Scientist: How does an antibody grip a surface where a hydrophobic patch lies among acidic side chains and a pair of arginines? That is the problem posed by this DUF6894 domain-containing protein from Bradyrhizobium.

The target sequence is: MPTIYFDILNDADTIIDDEGVELPDTCVAPQMALELLGQAILDGSRRGTPGVTKLELRDQNGPFLRVSAAVVIEKL

The starting antibody Fv is: VH: QITLKESGPTLVKPTQTLTLTCTFSGFSLSEFGVRLSWIRQPPGKALEWLASIFLEVFKFYNPSLKSRLTVTKDTSKNQVVLTMTNMDPVDTATYYCARLLLTYLDYWGQGTLVTVSS VL: DIQMTQSPSSLSTSVGDRVTITCRASQDINKVLAWYQQKPGKAPKLLIYDASTLQSGVASRFSGSGSGTDFTFTISSLQPEDVATYFCQQHKLFSTTFGQGTKLEIK

Here is the predicted structure of the unmutated complex.
Amino acid sequence: MPTIYFDILNDADTIIDDEGVELPDTCVAPQMALELLGQAILDGSRRGTPGVTKLELRDQNGPFLRVSAAVVIEKL
Amino acid sequence: QITLKESGPTLVKPTQTLTLTCTFSGFSLSEFGVRLSWIRQPPGKALEWLASIFLEVFKFYNPSLKSRLTVTKDTSKNQVVLTMTNMDPVDTATYYCARLLLTYLDYWGQGTLVTVSS
Amino acid sequence: DIQMTQSPSSLSTSVGDRVTITCRASQDINKVLAWYQQKPGKAPKLLIYDASTLQSGVASRFSGSGSGTDFTFTISSLQPEDVATYFCQQHKLFSTTFGQGTKLEIK
Repeated sequence: MPTIYFDILNDADTIIDDEGVELPDTCVAPQMALELLGQAILDGSRRGTPGVTKLELRDQNGPFLRVSAAVVIEKL
Repeated sequence: QITLKESGPTLVKPTQTLTLTCTFSGFSLSEFGVRLSWIRQPPGKALEWLASIFLEVFKFYNPSLKSRLTVTKDTSKNQVVLTMTNMDPVDTATYYCARLLLTYLDYWGQGTLVTVSS
Repeated sequence: DIQMTQSPSSLSTSVGDRVTITCRASQDINKVLAWYQQKPGKAPKLLIYDASTLQSGVASRFSGSGSGTDFTFTISSLQPEDVATYFCQQHKLFSTTFGQGTKLEIK
């Protein structure tokens, strides 16, 4: 059962996942990454400083997937 | 009705591993913005955040204690387990589990005092 | 990591007095700040979240204000049941930090 690590890269902060999640089917990892990305965006937006948030998924062979989001506030 | 309750040993010897269980009801860790957090408070001292779990599987730890902490959850149970290795008398504290909703802790367990002594 | 500094560390005052406690964050936390009341032998109780929003069921004599790095907690008229320790708390990117607390006593 492969272990997938979900690292969070925010503009000012980095959280390295040392524990990982054991997944019986790695096909679910992209959706899990999107859900975790959503939580990271929520935490950042409540601070009033939107920006670029990245999640990087890695396994025993290294990084294999990245999901990213950028939040831009445009004054009109 | 939201409830949380801590259970586990009240006395632990130095170097032993502490295992605490939080049994909760009335909410789910799969809900967006909902987390379960472990916090401790040494007698007469400040609260210290230990760890949180959300989306059933994602865990985040206080960096200063990360090497000693493990949080686990059985997906079939409303229970979260905290494990803390190599206990020392300075780890004597009341241990709480609490619900973190977005950014604040709105429901707390009653806490359990864990004493670490010979 | 973000440090939270409360002042004063303790305070002794009279019933009916206005009480002010401050909390300062080492970084800008916008309004992501909560205040808790903790009575001896009890778990903390959430009073205020998002710096100024009163939690349901909390007495209106409690209030909070501030944003950025400087925050204030106020009890407009101290009551005997308000003897407790008060803590501020912030949350950033899945981690939580508490102030060291302010012990409030009645003369």

Colleague: The structures and binding effects are all predictions rather than measurements, and may be mistaken. Numbering is sequential along each chain. Antibody residues carry VH or VL, and the rest belong to the target. Each trial modifies the best design so far, the reference.

Scientist: What does VH Phe32Gln do in CDR-H1?

Colleague: Computed binding stays about level, so the reference stands. The ring lies against Gly38, Gln39 and Leu42 on a target helix, whereas glutamine only grazes the last two. A new hydrogen bond from the VH Gly33 backbone to Gln39 may offset the lost packing.

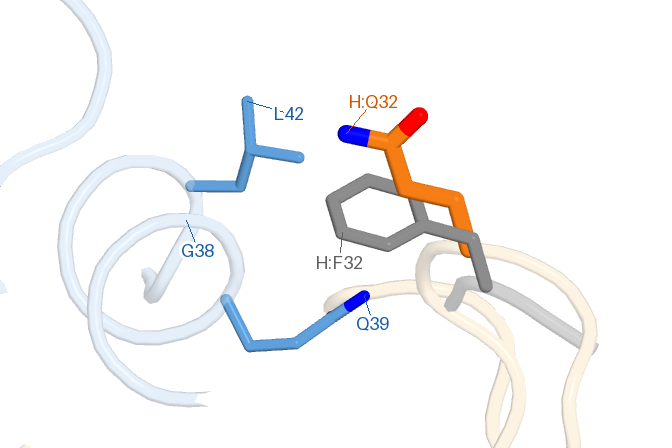
VH Phe32Gln beside Gly38, Gln39 and Leu42, with the old side chain gray, the new one orange and target residues blue. These views use one predicted model apiece and draw its polar contacts as dashes; some don't hold up in repeat predictions, and the text doesn't count them.

Scientist: And VH Phe58Ile, in CDR-H2?

Colleague: It comes out behind in the prediction. Phenylalanine sits in a hydrophobic cluster of Phe6, Met32 and Leu36. A smaller, branched side chain may fill that space poorly, though the variant has no reliable pose to confirm this.

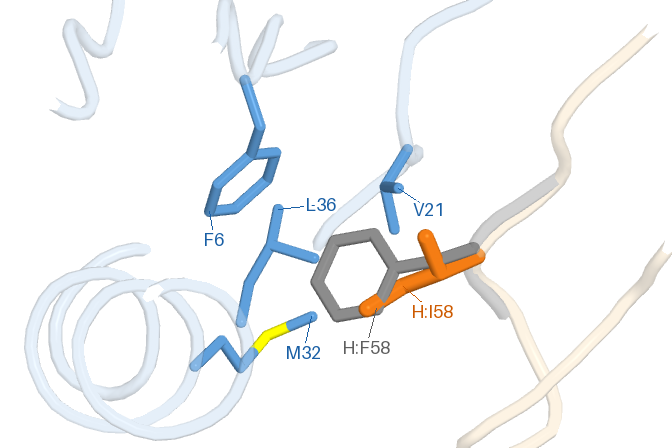
VH Phe58Ile, laid onto the reference pose, near Phe6, Val21, Met32 and Leu36.

Scientist: What about VH Leu55His in the same loop?

Colleague: That variant is predicted to bind more weakly. Leucine rests against Glu35, and a polar ring may be a poor replacement for that packing. Where histidine settles is uncertain.

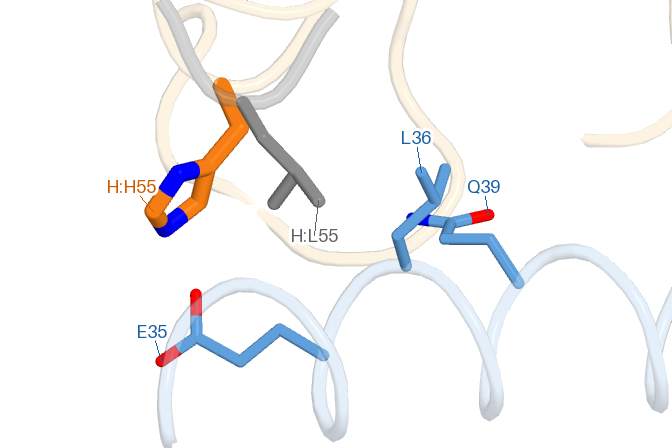
VH Leu55His, laid onto the reference pose, near Glu35, Leu36 and Gln39.

Scientist: How does VH Thr103Arg fare in CDR-H3?

Colleague: Computed binding goes down. Threonine touches Arg46 and hydrogen-bonds to it. The new arginine cannot be placed with confidence, but repulsion between the two positive charges is a plausible cause.

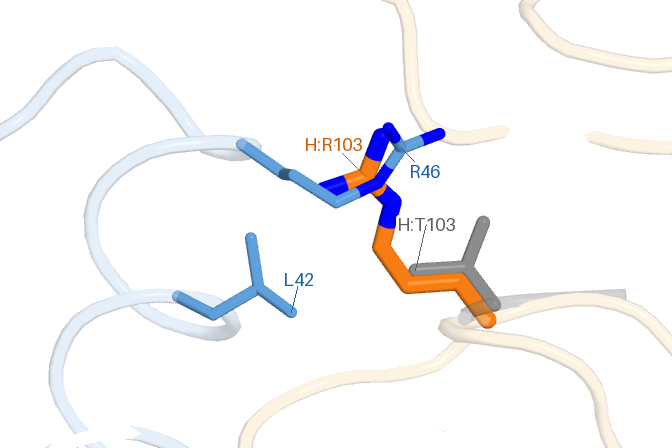
VH Thr103Arg, laid onto the reference pose, near Leu42 and Arg46.

Scientist: Back in CDR-H2, what happens with VH Glu56Ser?

Colleague: The prediction hardly moves. Neither side chain keeps a lasting contact with the target, so there is probably little to gain or lose. The starting design remains the reference.

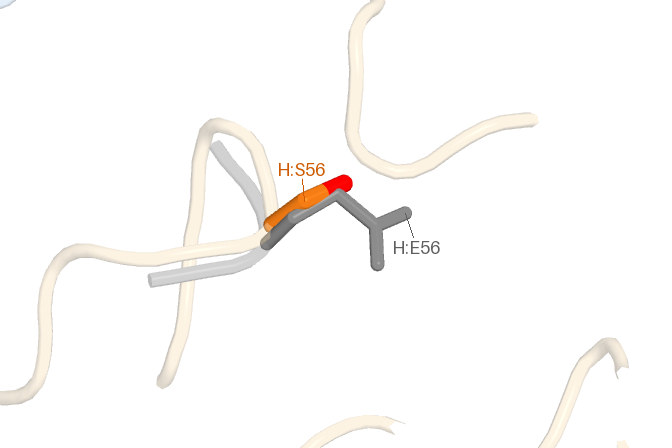
VH Glu56Ser, with no target residue close enough to draw.

Scientist: What about VL Phe94Ser, in CDR-L3?

Colleague: It comes out ahead in the prediction and becomes the reference. Phenylalanine contacts Ile8, Gln39 and Ala40, while serine lies against Ile15. Meanwhile VL Leu93 gains packing with Ala40, and both VL Gln90 and the VL His91 backbone form hydrogen bonds to Arg47. Removing the bulky ring seems to let the loop settle against the helix.

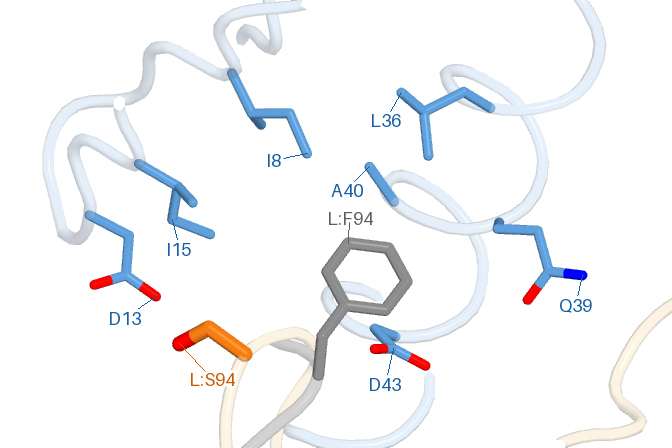
VL Phe94Ser among target residues including Ile8, Ile15, Gln39 and Ala40.

Scientist: On that background, what does VH Phe32His do?

Colleague: The modelled interaction gets much weaker. Histidine merely brushes Gln39, giving up Gly38 and Leu42. VH Thr103 loses its packing with Arg46, and hydrogen bonds from VL Asn30 to Arg46 and VL Leu93 to Asp43 disappear, although others form. Since glutamine is tolerated here in the starting design, these wider shifts may matter more than the lost ring contacts.

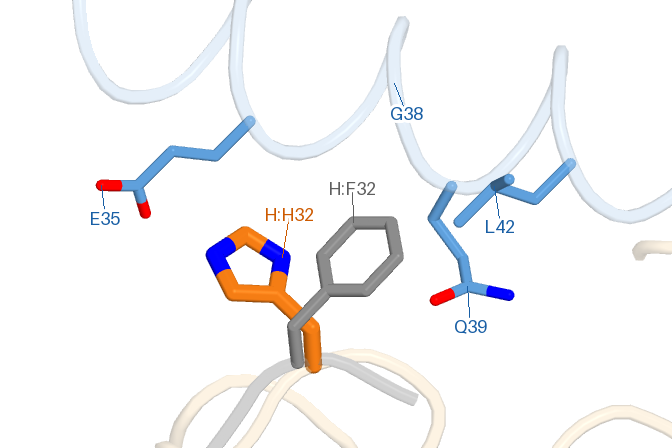
VH Phe32His beside Glu35, Gly38, Gln39 and Leu42.

Scientist: And VH Thr103Gln?

Colleague: Predicted affinity is about the same, and threonine stays. In this reference threonine only packs against Arg46. Glutamine adds a hydrogen bond, whose value may be cancelled by the cost of ordering a longer side chain.

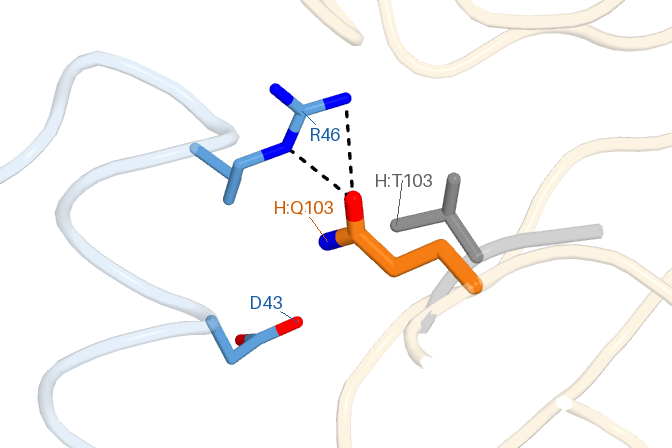
VH Thr103Gln beside Asp43 and Arg46.

Scientist: What comes of VH Arg35Lys, in CDR-H1?

Colleague: This substitution is expected to enhance affinity and is carried forward. Both residues are positive, and both only skim Gln39 on this background, so the contacts do not explain the gain.

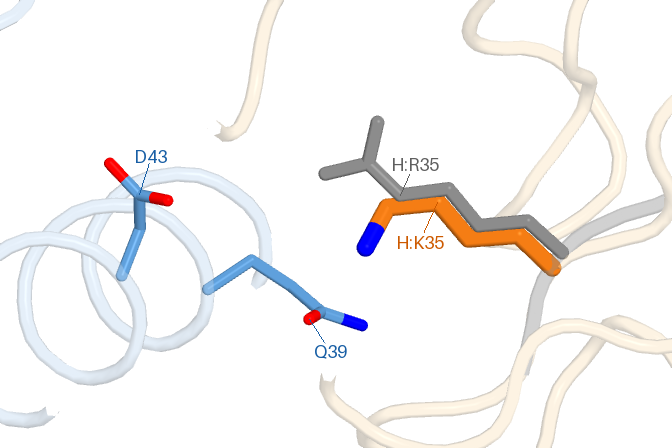
VH Arg35Lys beside Gln39 and Asp43.

Scientist: How does the trial of VH Phe58Tyr go?

Colleague: Computed binding goes down sharply. Tyrosine keeps the ring's contacts with Phe6, Val21, Met32 and Leu36, and even hydrogen-bonds to the Met32 backbone. Burying a hydroxyl in this greasy cluster probably costs more, in lost water contacts or crowding, than the bond repays.

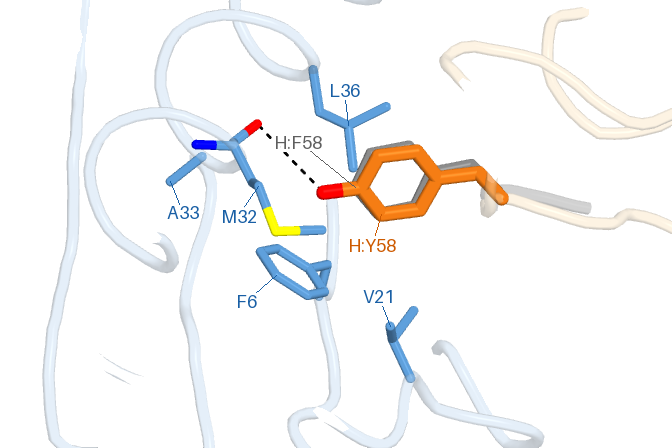
VH Phe58Tyr among Phe6, Val21, Met32, Ala33 and Leu36.

Scientist: And VL Asn30Glu, in CDR-L1?

Colleague: It falls behind in the prediction. Glutamate still touches Arg47 but forms no salt bridge, and asparagine's hydrogen bond to the Arg46 backbone is gone. VL Lys92 also loses contact with Arg47. An amide can donate a hydrogen bond where a carboxylate cannot, which may be the difference.

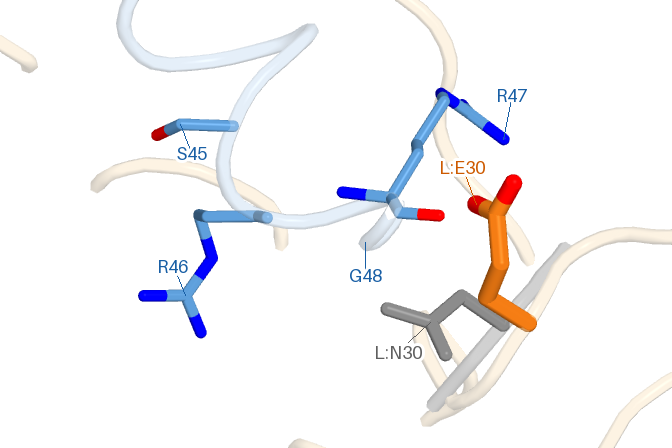
VL Asn30Glu beside Ser45, Arg46, Arg47 and Gly48.

Scientist: What does VL Val32Trp do nearby?

Colleague: It is expected to reduce affinity. Valine touches both Arg46 and Arg47. Tryptophan keeps only Arg46, bonding to its backbone, while VL Asn30 loses its hold on both arginines. The large indole appears to displace a useful neighbour.

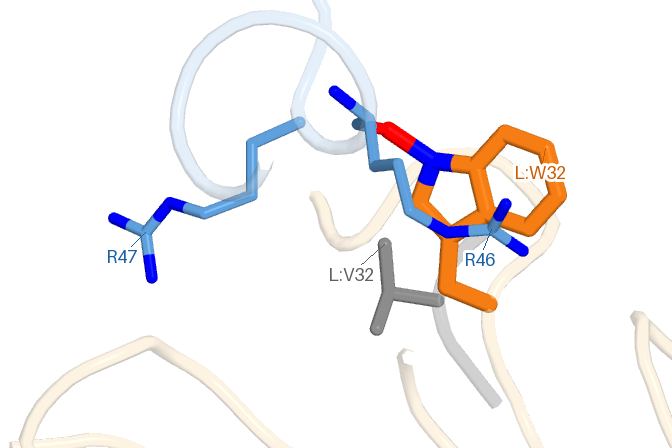
VL Val32Trp beside Arg46 and Arg47.

Scientist: What about VL Leu93Ile, in CDR-L3?

Colleague: The modelled interaction gets weaker. Isoleucine retains the packing with Ala40 and Asp43 and the backbone hydrogen bond to Asp43, and also reaches Gln39. Those contacts offer no clear reason for the decline.

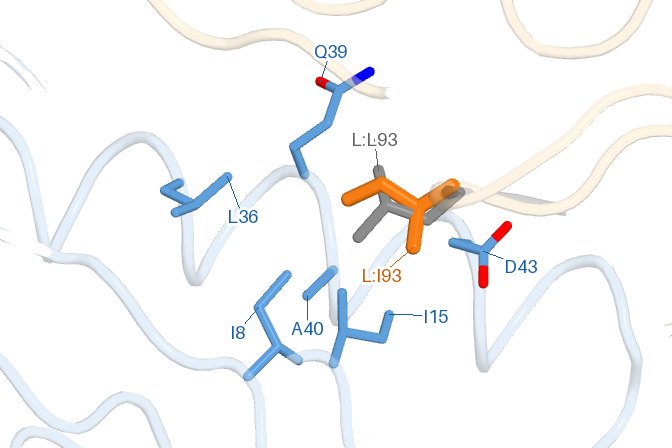
VL Leu93Ile among target residues including Gln39, Ala40 and Asp43.

Scientist: How does VH Lys35Asn compare?

Colleague: It is predicted to bind more weakly, so lysine stays. The light contact with Gln39 vanishes, and new hydrogen bonds from VH Gly33 to Gln39 and VH Thr103 to Arg46 do not rescue it. Lysine's particular combination of reach, charge and a compact tip may suit this position.

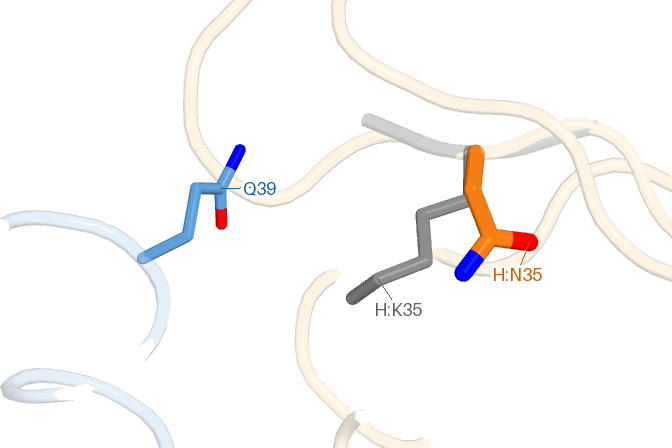
VH Lys35Asn near Gln39.

Scientist: And VH Thr103Glu?

Colleague: Computed binding is essentially unchanged, and the reference holds. Glutamate keeps the packing with Arg46 and adds a salt bridge, but VH Leu102 loses contact with that arginine. The effects may cancel.

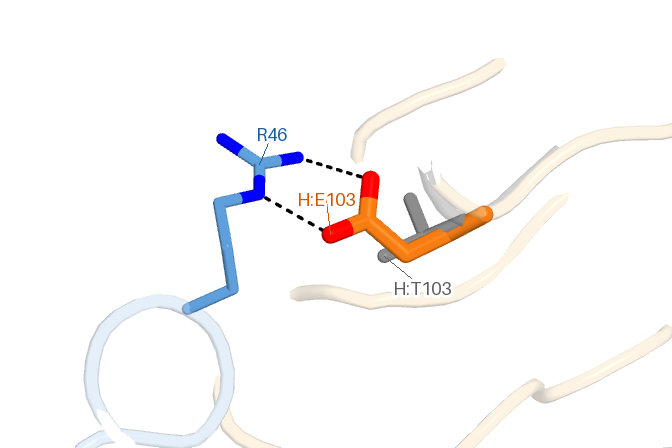
VH Thr103Glu beside Arg46.

Scientist: What happens with VH Leu102Glu, next door in CDR-H3?

Colleague: Computed binding goes up, making this the reference. Like leucine, glutamate lies along Arg46, and it also forms a salt bridge there. VL Asp50 loses its own bridge to Arg46, and VH Leu55 its contact with Gln39. Combining packing and charge pairing in one side chain apparently outweighs those losses.

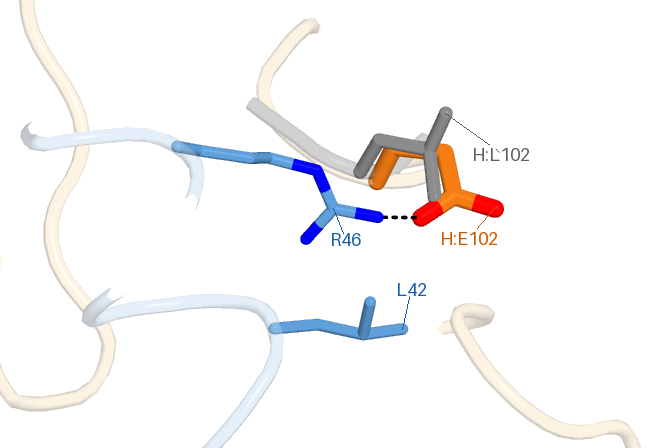
VH Leu102Glu beside Leu42 and Arg46.

Scientist: Which design is best overall?

Colleague: The one carrying VL Phe94Ser, VH Arg35Lys and VH Leu102Glu. It is predicted to bind far more tightly than the start, with a confidently modelled interface.

Its sequence is: VH: QITLKESGPTLVKPTQTLTLTCTFSGFSLSEFGVKLSWIRQPPGKALEWLASIFLEVFKFYNPSLKSRLTVTKDTSKNQVVLTMTNMDPVDTATYYCARLLETYLDYWGQGTLVTVSS VL: DIQMTQSPSSLSTSVGDRVTITCRASQDINKVLAWYQQKPGKAPKLLIYDASTLQSGVASRFSGSGSGTDFTFTISSLQPEDVATYFCQQHKLSSTTFGQGTKLEIK

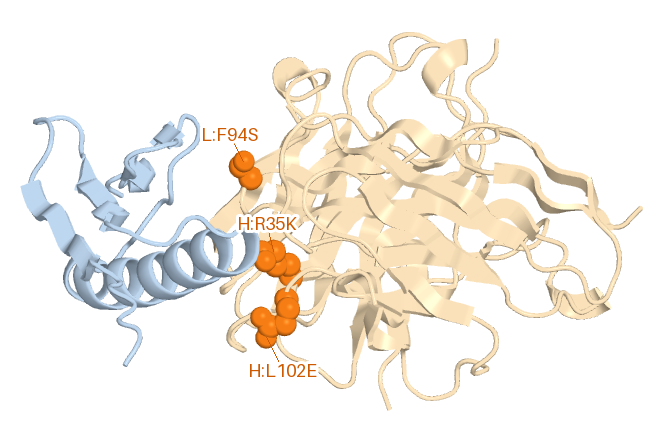
The final complex, with the target pale blue, the binder pale orange and side chains that differ from the start as orange spheres.

Scientist: So what does this target want from a binder?

Colleague: At the hydrophobic patch, the predictions favor a plain aromatic ring, VH Phe58, with nonpolar VH Leu55 against Glu35. VH Phe32, VH Phe54 and VH Phe60 extend the packing. VH Lys59 and VH Lys66 pair with Glu19 and Asp18, though no trial tests them.

Around Arg46 and Arg47, they favor an acid at VH 102, an amide at VL 30 and a compact hydrophobic residue at VL 32. They also prefer a small serine at VL 94, leucine at VL 93 and lysine at VH 35.

They disfavor a hydroxyl or a smaller branched residue at VH 58, histidine at VH 32 or VH 55, arginine at VH 103, and bulky rings at VL 32 or VL 94. An added hydrogen bond or salt bridge does not guarantee better predicted binding, so weigh each against what it buries or displaces.